# Notebook: a three-helix minibinder against a thioredoxin-dependent peroxiredoxin

The target was a thioredoxin-dependent peroxiredoxin, one of a family of enzymes that break down peroxides using a reactive cysteine. The sequence modelled may be a single domain of it.

Target sequence: MLNQPVPDFELPSTRNKTFRLSDTSGKNLVIYFYPKDDTPGCTTEGQDFRDAYKEFTQFDSEIVGISRDSVKSHEKFKMKMDFPFELLSDGDESICELFGVMKMKNMYGKQVRGIERSTFVVDSRGILRREWRGVKIPGHVQEVLEYVKTLPREKHGI

The binder was a 68-residue minibinder made of three helices.

Starting design: VEFLLELQENLKKETYDIIFKIQQYLKKKIKEGKSEYQKLYDMVDKIEEPATHIFDMTEDELIELANQ

Backbone model:
């Protein structure tokens, strides 16, 4: 899917809304997939995106986080952490499968399905331009921000 | 039954607090250019992942695991 249009999709979103990919036309979109709400790593990653959010918006870029948690769980997590961006609920894993972020993990001798922490940048025309898979959190959000700064900008932001 | 669930929640909270504090310290050291701390951060990630799995298990799943 890299350097190809992302198929349009919609997911339930925080603020009791529906997110649709095609509604982000004209802006870059940073999509980050994370395993589970309210865990240490996911809290740290979300905080890093939150702390950089103004810079992302200065470069015509929006952020959404996706996990398999319910919208109810996402609302609590967003409120607790004061995230300025929305969290999307992919409870049936359809969007996780679209982006290929599900991995089998060995947990205490059992194979379980879980999200591999990943980040994707979709440009203003809906084309997937960059992906990070198996993300290590230190320095990651800054790296995403620096990449977004290299994308073409619509000078009239209007 | 209620005691086991309460114990799981308390252990979860304490474990998450410890992991979070360690991760913040290591992330700060990495930001300061001390790249040797990246291996420790990776080790803490490997501890966190199975811990989050255990804390999400239902009582029946925990009993099944204990009987292995």
């Amino acid at each position: 899917m890299l350097n190809q249009p992302v198929p349009d999709f919609e997911l339930p979103s925080t603020r009791n809304k529906t997110f649709r990919l095609s509604d982000t036309s004209g802006k870059n979109l940073v999509i980050y997939f994370y395993p589970k709400d309210d865990t240490p790593g996911c809290t740290t990653e979300g905080q890093d995106f939150r702390d950089a959010y103004k810079e992302f918006t200065q470069f015509d870029s929006e952020i959404v986080g996706i996990s398999r948690d319910s919208v109810k769980s996402h609302e609590k997590f967003k409120m607790k952490m004061d995230f300025p961006f929305e969290l999307l609920s992919d409870g049936d894993e359809s969007i996780c499968e679209l982006f290929g972020v599900m991995k089998m993990k060995n947990m205490y001798g059992k194979q379980v399905r879980g999200i591999e922490r990943s980040t994707f940048v979709v440009d203003s025309r809906g084309i997937l331009r960059r992906e990070w898979r198996g993300v290590k959190i230190p320095g990651h959000v800054q790296e995403v921000l620096e990449y977004v700064k290299t994308l073409p900008r619509e000078k009239h932001g209007i | 039954v209620e005691f086991l669930l309460e114990l799981q929640e308390n252990l979860k909270k304490e474990t998450y607090d410890i992991i979070f504090k360690i991760q913040q310290y290591l992330k700060k050291k990495i930001k300061e250019g001390k790249s040797e701390y990246q291996k420790l951060y990776d080790m803490v990630d490997k501890i966190e992942e199975p811990a989050t799995h255990i804390f999400d298990m239902t009582e029946d799943e925990l009993i099944e695991l204990a009987n292995q």

No binder described here was ever made or tested; the structures and the binding effects alike are computed predictions.

The site on the target combined a helical stretch from Pro40 to Asp48, strand residues Lys105, Met107 and Lys110, and loop residues including Lys36, Thr39, Tyr108, Lys136 and Pro138. It offered several lysines, one nearby acid (Asp48), and patches of proline, methionine and tyrosine.

In the starting model, binder helix 1 lay along the target's helical stretch. Tyr16, Ile19 and Phe20 touched Pro40, while Lys27 formed a salt bridge with Asp48. Binder helix 2 supplied acids: Asp42 paired with Lys136, Glu49 with Lys105 and Asp56 with Lys36. Glu48 touched Pro40 and hydrogen-bonded to the backbone of Gly41. His53, Ile54 and, from helix 3, Leu65 covered Tyr108.

Each trial below changed the running best, which was replaced only when a variant was predicted to bind better.

## Trial 1: positions 20, 42 and 49

Three mutations were made together: phenylalanine 20 to threonine, aspartate 42 to tryptophan and glutamate 49 to serine. The short version for the set: likely much worse binding. The running best stayed as it was.

Before the change, Phe20 sat against target Pro40, Asp42 paired with Lys136, and Glu49 paired with Lys105 while touching Met107. The variant gave no reliable bound model, so its new contacts could not be read. One plausible reason is that two acids facing target lysines were lost at once, but the trial could not separate the three mutations.

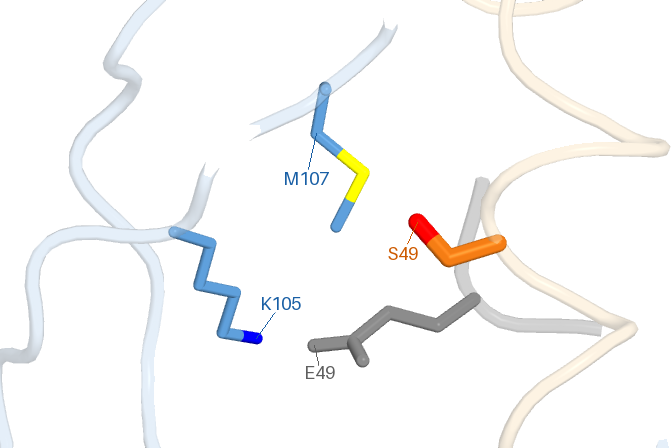
Close-up of glutamate 49 to serine laid onto the earlier design's pose, with target residues Lys105 and Met107; the old side chain is gray, the new one orange and the target blue. These views use one predicted model apiece and draw its polar contacts as dashes; the discussion ignores those that don't recur across predictions.

## Trial 2: positions 48, 51 and 53

The mutations were glutamate 48 to aspartate, alanine 51 to leucine and histidine 53 to glutamine. Affinity after this set was predicted to stand far below that of the running best, which was kept.

Glu48 had held Pro40 and the Gly41 backbone, His53 had covered Met107, Tyr108 and Val112, and Ala51 had made only slight contact with Tyr108. No trustworthy pose emerged for the variant. Changes in side-chain size at all three positions may have disturbed the fit, though none could be blamed individually.

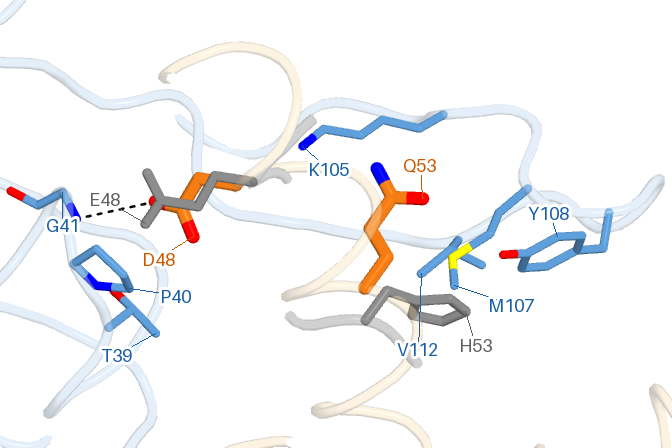
Close-up of histidine 53 to glutamine and glutamate 48 to aspartate, with target residues including Pro40, Gly41, Met107 and Tyr108.

## Trial 3: position 48

A single mutation was made, glutamate 48 to arginine. So, the arginine variant versus the running best: it was predicted to bind much more weakly, and Glu48 was retained.

In the running best, the Glu48 side chain touched target Pro40 and hydrogen-bonded to the backbone of Gly41. With arginine, the modelling did not settle on a dependable complex. Arginine is larger and carries the opposite charge, so it probably could not stand in for glutamate here. Because nothing else changed, the predicted loss belonged to this mutation.

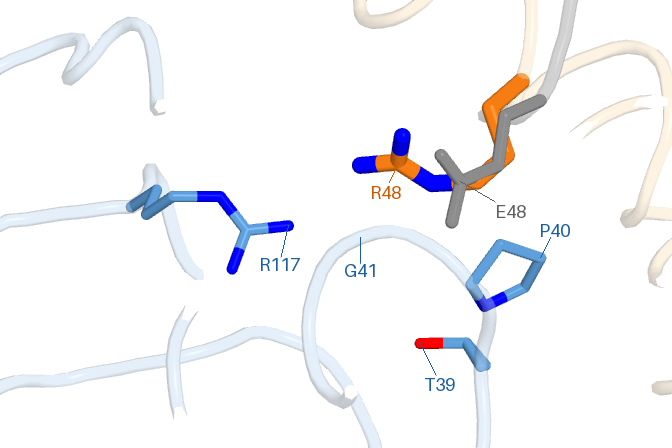
Close-up of glutamate 48 to arginine laid onto the earlier design's pose, with target residues Thr39, Pro40, Gly41 and Arg117.

## Trial 4: position 20

The mutation was phenylalanine 20 to tyrosine. In silico, it should raise affinity for the target, and Tyr20 was carried forward.

Phe20 had rested on target Pro40. Tyr20 instead touched Gln47 and formed a hydrogen bond with it, and binder Lys27 gained contact with Pro138. The likely benefit was that tyrosine kept an aromatic ring while adding a polar group beside a polar glutamine.

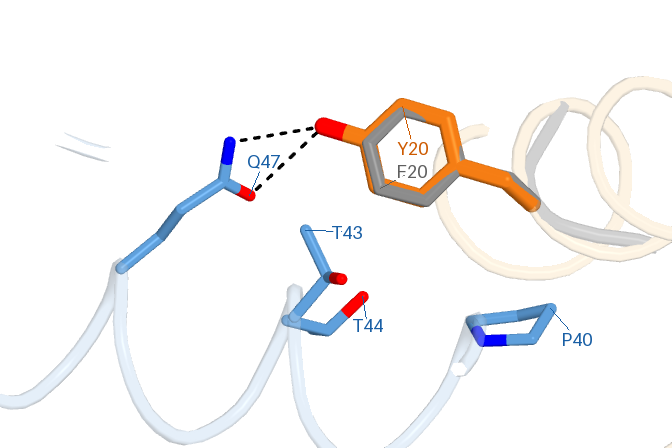
Close-up of phenylalanine 20 to tyrosine, with target residues Pro40, Thr43, Thr44 and Gln47.

## Trial 5: position 53

The mutation was histidine 53 to aspartate. The short version: likely worse binding. His53 stayed in the running best.

His53 had covered target Met107, Tyr108 and Val112. Asp53 gained a salt bridge with Lys105 but touched only Met107 of those three. Binder Met57 moved into contact with Met107 and Tyr108, while Glu49 lost its contact with Met107. The smaller, charged side chain perhaps gave up more apolar coverage than its new charge pairing repaid.

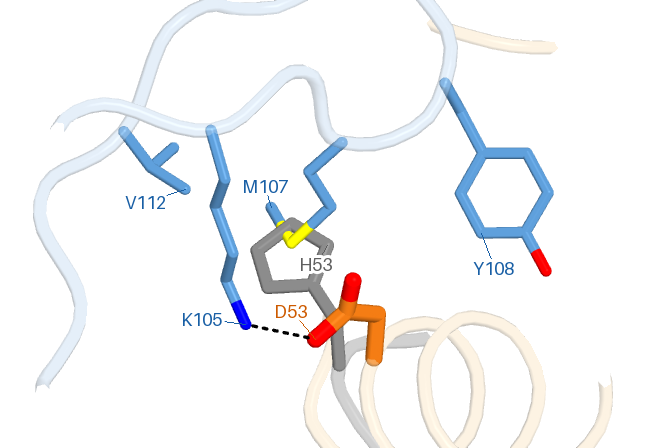
Close-up of histidine 53 to aspartate, with target residues Lys105, Met107, Tyr108 and Val112.

## Trial 6: positions 16, 50 and 56

Tyrosine 16 to phenylalanine, proline 50 to glycine and aspartate 56 to asparagine were introduced together. Affinity after these mutations was predicted to stand above that of the running best, and all three were carried forward.

Phe16 kept the contacts of Tyr16 with target Thr39 and Pro40. Gly50 made much less contact with Met107 and Tyr108 than Pro50 had, and Asn56 still touched Lys36 but without the salt bridge. Tyr20 traded its packing against Gln47 for Pro40, and Thr52 lost Thr39. The contacts did not account for the gain, and the trial did not show which mutation brought it.

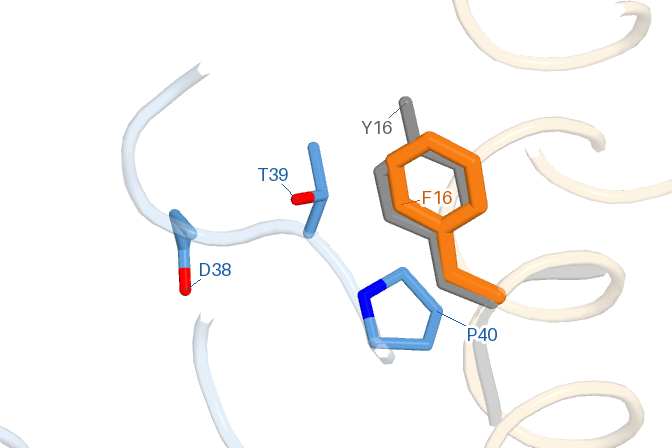
Close-up of tyrosine 16 to phenylalanine, with target residues Asp38, Thr39 and Pro40.

## Trial 7: positions 30, 48 and 64

The mutations were isoleucine 30 to leucine, glutamate 48 to glutamine and glutamate 64 to leucine. So, this variant versus the running best: it was predicted to bind far more weakly, and none of the three was kept.

Ile30 had touched target Pro138, Glu48 had held Pro40 and the Gly41 backbone, and Glu64 had no lasting contact with the target. The variant's pose was too uncertain to interpret. Glutamine is close to glutamate in size but lacks its charge, which may have mattered, although the other two mutations left that unproven.

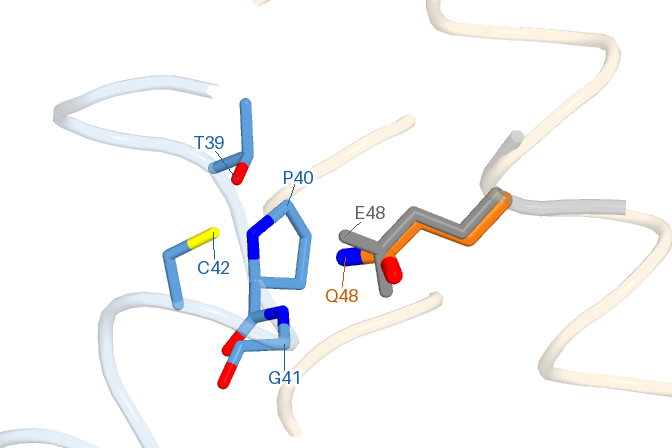
Close-up of glutamate 48 to glutamine laid onto the earlier design's pose, with target residues Thr39, Pro40, Gly41 and Cys42.

## Trial 8: positions 16, 53 and 54

This set comprised phenylalanine 16 to tyrosine, histidine 53 to aspartate and isoleucine 54 to leucine. In silico, the combination should raise affinity for the target, and all three mutations entered the running best.

Tyr16 touched Thr39 and Pro40 just as Phe16 had, and Leu54 kept the contact of Ile54 with Tyr108. Asp53 paired with Lys105 and this time touched both Met107 and Tyr108. Met57 joined it on those two residues, while Asn56 lost most of its contact with Lys36. The added charge pairing with preserved apolar contact may have helped. Histidine 53 to aspartate had looked unfavorable alone in an earlier background, so its value appeared to depend on its surroundings.

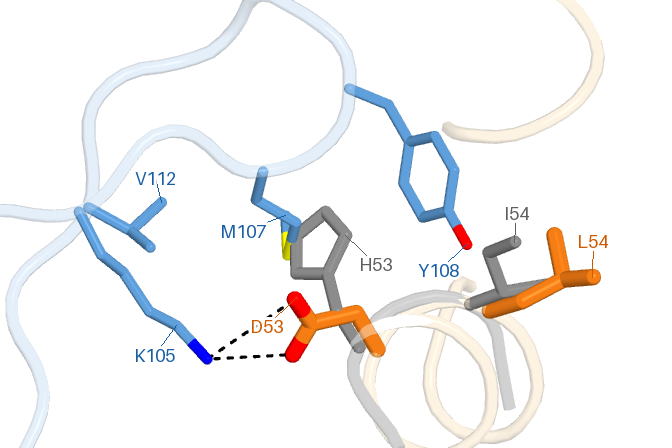
Close-up of histidine 53 to aspartate and isoleucine 54 to leucine, with target residues Lys105, Met107, Tyr108 and Val112.

## Trial 9: position 48

The mutation was glutamate 48 to threonine. The short version: likely much worse binding. Glu48 remained in place.

Here the model did show the altered interface. Thr48 still touched target Pro40, but the hydrogen bond to the Gly41 backbone was gone, and Tyr20 lost its contact with Pro40. Threonine is shorter and uncharged, so it probably could not replace what glutamate did at this spot.

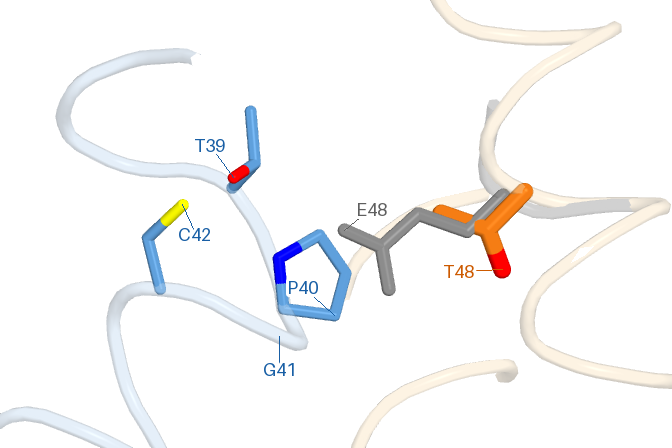
Close-up of glutamate 48 to threonine, with target residues Thr39, Pro40, Gly41 and Cys42.

## Trial 10: position 38

The mutation was glutamine 38 to methionine. Affinity was predicted to stand about level with that of the running best, so Gln38 was kept.

Gln38 had made only marginal contact with target Lys136 and Pro138, whereas Met38 rested on both. The extra apolar contact brought no clear predicted gain, and the contacts alone did not explain why.

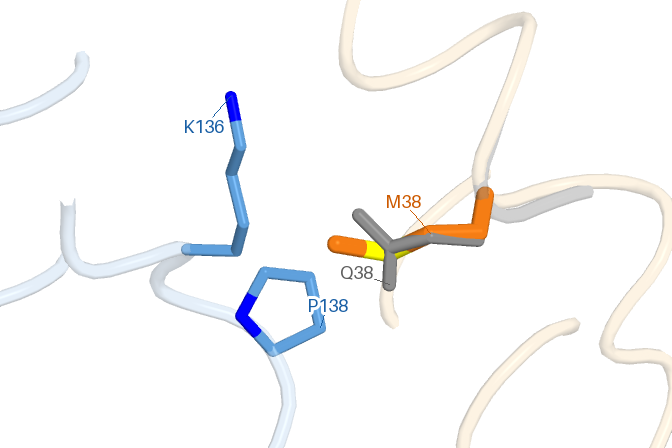
Close-up of glutamine 38 to methionine, with target residues Lys136 and Pro138.

## Trial 11: positions 41, 51 and 53

Tyrosine 41 to phenylalanine, alanine 51 to leucine and aspartate 53 to tyrosine were tested together. So, the variant versus the running best: it was predicted to bind more weakly, and the set was dropped.

Phe41 kept target Pro138 and added Ile137, while Leu51 did no more at Tyr108 than Ala51 had. Tyr53 covered Met107, Tyr108 and Val112 but lost the salt bridge with Lys105. Met57 also left Met107 and Tyr108, and Glu61 lost its salt bridge with Lys110. Fewer charge pairs with the target's lysines may explain the decline, though the three mutations were not separated.

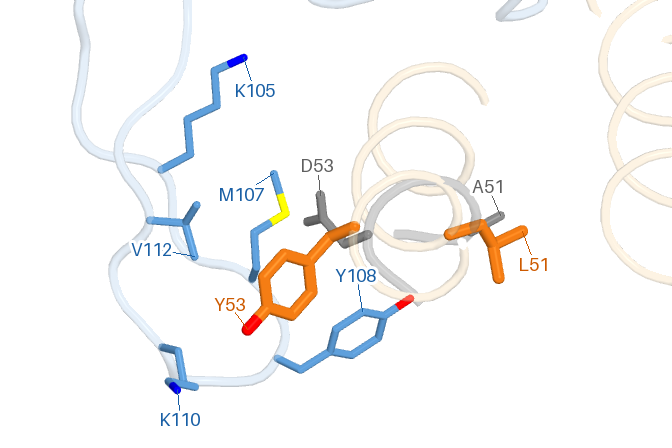
Close-up of aspartate 53 to tyrosine and alanine 51 to leucine, with target residues including Lys105, Met107, Tyr108 and Lys110.

## Trial 12: positions 41, 48 and 50

The mutations were tyrosine 41 to threonine, glutamate 48 to tyrosine and glycine 50 to valine. In silico, the set should lower affinity for the target by a wide margin, and the running best was unchanged.

Tyr41 had covered target Pro138, Glu48 had engaged Pro40 and the Gly41 backbone, and the backbone of Gly50 had hydrogen-bonded to Tyr108. No dependable bound structure was found for the variant. Replacing the acid at 48 with a bulky, uncharged ring may have contributed, but its share could not be isolated.

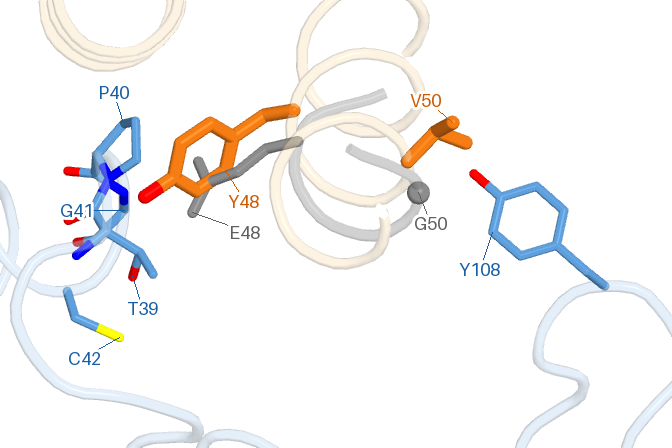
Close-up of glutamate 48 to tyrosine and glycine 50 to valine laid onto the earlier design's pose, with target residues including Pro40, Gly41 and Tyr108.

## Trial 13: positions 50 and 56

Two mutations were paired: glycine 50 to arginine and asparagine 56 to aspartate. The short version: likely better binding. Both were carried forward.

Arg50 kept the backbone hydrogen bond to target Tyr108 and added side-chain contact with it. Asp56 recovered the salt bridge with Lys36 that Asn56 had lacked, and Thr52 also came to touch Lys36. A restored acid beside a lysine and a larger side chain against Tyr108 both plausibly helped, but their shares were not resolved.

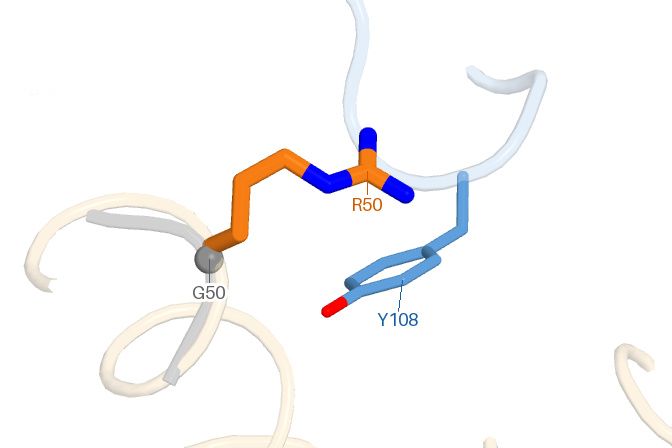
Close-up of glycine 50 to arginine, with target residue Tyr108.

## Trial 14: positions 48, 52 and 64

The mutations were glutamate 48 to leucine, threonine 52 to glutamine and glutamate 64 to aspartate. Affinity was predicted to fall far below that of the running best, which stood.

Glu48 had held Pro40 and the Gly41 backbone, Thr52 had touched Lys36, and Glu64 had by now formed a salt bridge with Lys110. The modelled variant had no pose firm enough to read. Leucine cannot supply the charge or polarity of glutamate, a possible cause among three simultaneous mutations.

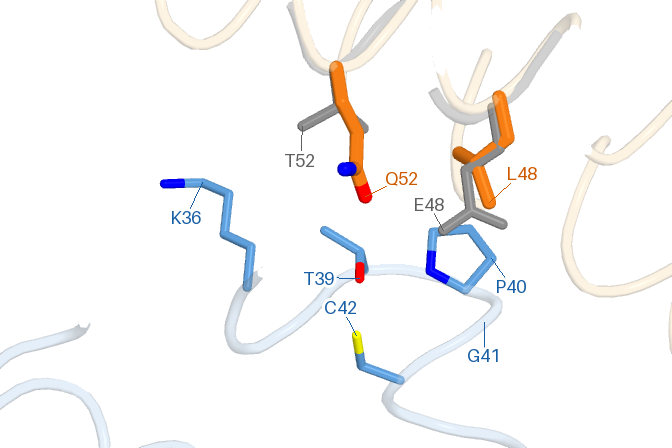
Close-up of threonine 52 to glutamine and glutamate 48 to leucine laid onto the earlier design's pose, with target residues including Lys36, Pro40 and Gly41.

## Trial 15: positions 27, 48 and 50

Lysine 27 to phenylalanine, glutamate 48 to aspartate and arginine 50 to tyrosine were combined. So, the variant versus the running best: it was predicted to bind much more weakly, and none was adopted.

Phe27 touched target Thr44, Asp48, Ile137 and Pro138 but lost the salt bridge that Lys27 had made with Asp48. The binder's own Asp48 kept both contacts of Glu48. Tyr50 kept the backbone hydrogen bond to Tyr108 without the side-chain packing. Losing the positive charge opposite the target's acid may have been costly, but the set left this unconfirmed.

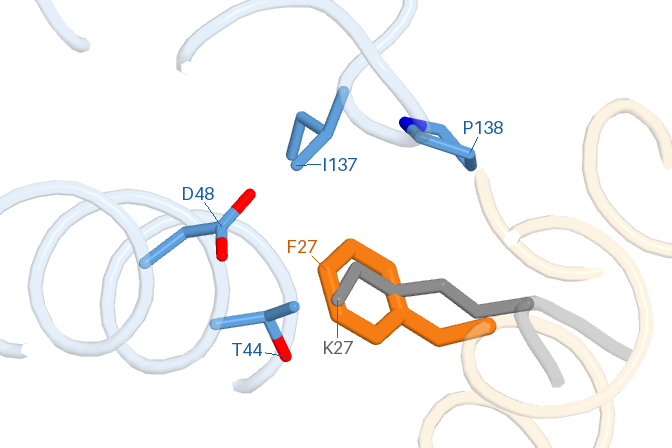
Close-up of lysine 27 to phenylalanine, with target residues Thr44, Asp48, Ile137 and Pro138.

## Trial 16: positions 23, 64 and 68

The mutations were glutamine 23 to asparagine, glutamate 64 to isoleucine and glutamine 68 to histidine. In silico, the set should lower affinity for the target, and the running best was retained.

Asn23 made the same marginal contact with target Pro40 and Gly41 as Gln23. Ile64 lost the salt bridge with Lys110, and His68 lost a slight contact with Tyr108. The missing charge pair was the clearest change and perhaps the main cost, though the mutations were not tested apart.

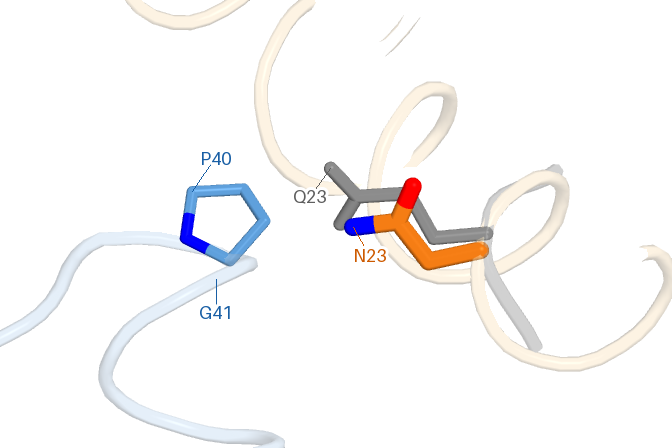
Close-up of glutamine 23 to asparagine, with target residues Pro40 and Gly41.

## Trial 17: position 49

The mutation was glutamate 49 to leucine. The short version: likely worse binding. Glu49 was kept.

Glu49 had formed a salt bridge with target Lys105, whereas Leu49 made no lasting contact with the target. An uncharged side chain could not pair with the lysine, which probably accounts for the predicted loss.

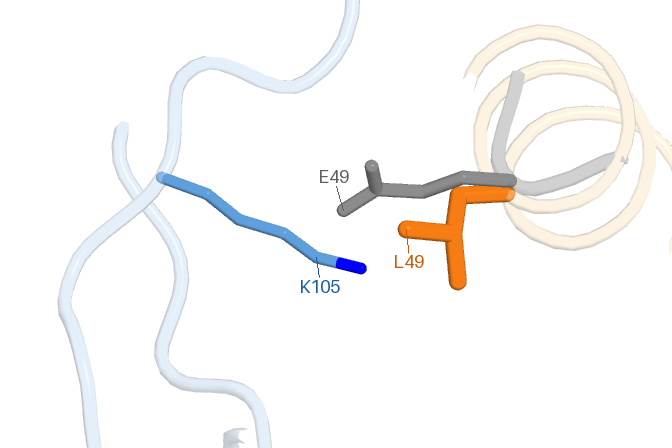
Close-up of glutamate 49 to leucine, with target residue Lys105.

## The overall best

The best design was the one reached in trial 13, predicted to bind far better than the starting design. It differed from the start by four mutations: phenylalanine 20 to tyrosine, proline 50 to arginine, histidine 53 to aspartate and isoleucine 54 to leucine.

Final design: VEFLLELQENLKKETYDIIYKIQQYLKKKIKEGKSEYQKLYDMVDKIEERATDLFDMTEDELIELANQ

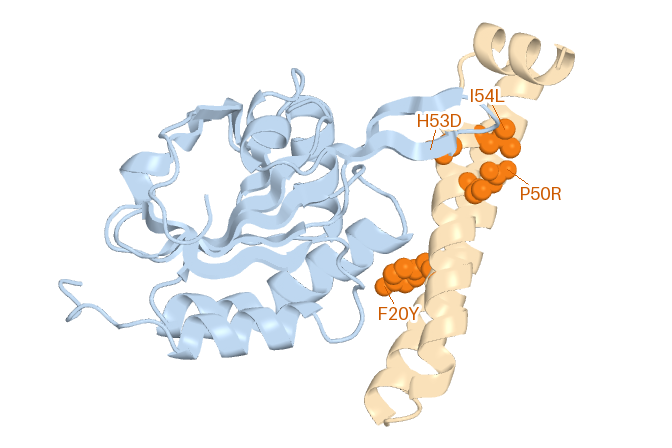
The whole final complex, with the target in pale blue, the binder in pale orange and the side chains that differ from the start as orange spheres.

## What this target wants from a binder

The predictions favor glutamate at binder position 48 most firmly. Arginine and threonine each failed there alone, and every set that changed it fared far worse. Aspartate was tried only in company, once keeping both contacts, so its own effect remains open.

Acids facing the target's lysines also appear favorable. Glu49 opposite Lys105 has the clearest support, from leucine tested alone. Asp56 opposite Lys36 and Glu64 opposite Lys110 have support only from grouped mutations, and Asn56 once arrived in an improved set. Asp53 seems to depend on context. Lys27, facing the target's Asp48, suits that acid, but its replacement was never tested alone.

Near Pro40 and Gln47, the predictions favor tyrosine over phenylalanine at position 20, while either ring appeared in improved sets at position 16. Around Tyr108, Leu54, Leu65 and Arg50 form a plausible covering surface, with the individual value of Leu54 and Arg50 unresolved.

The predictions advise against giving up a charge pair merely to gain apolar contact, and against assuming that more contact means tighter binding: methionine at position 38 added contact without a clear predicted benefit.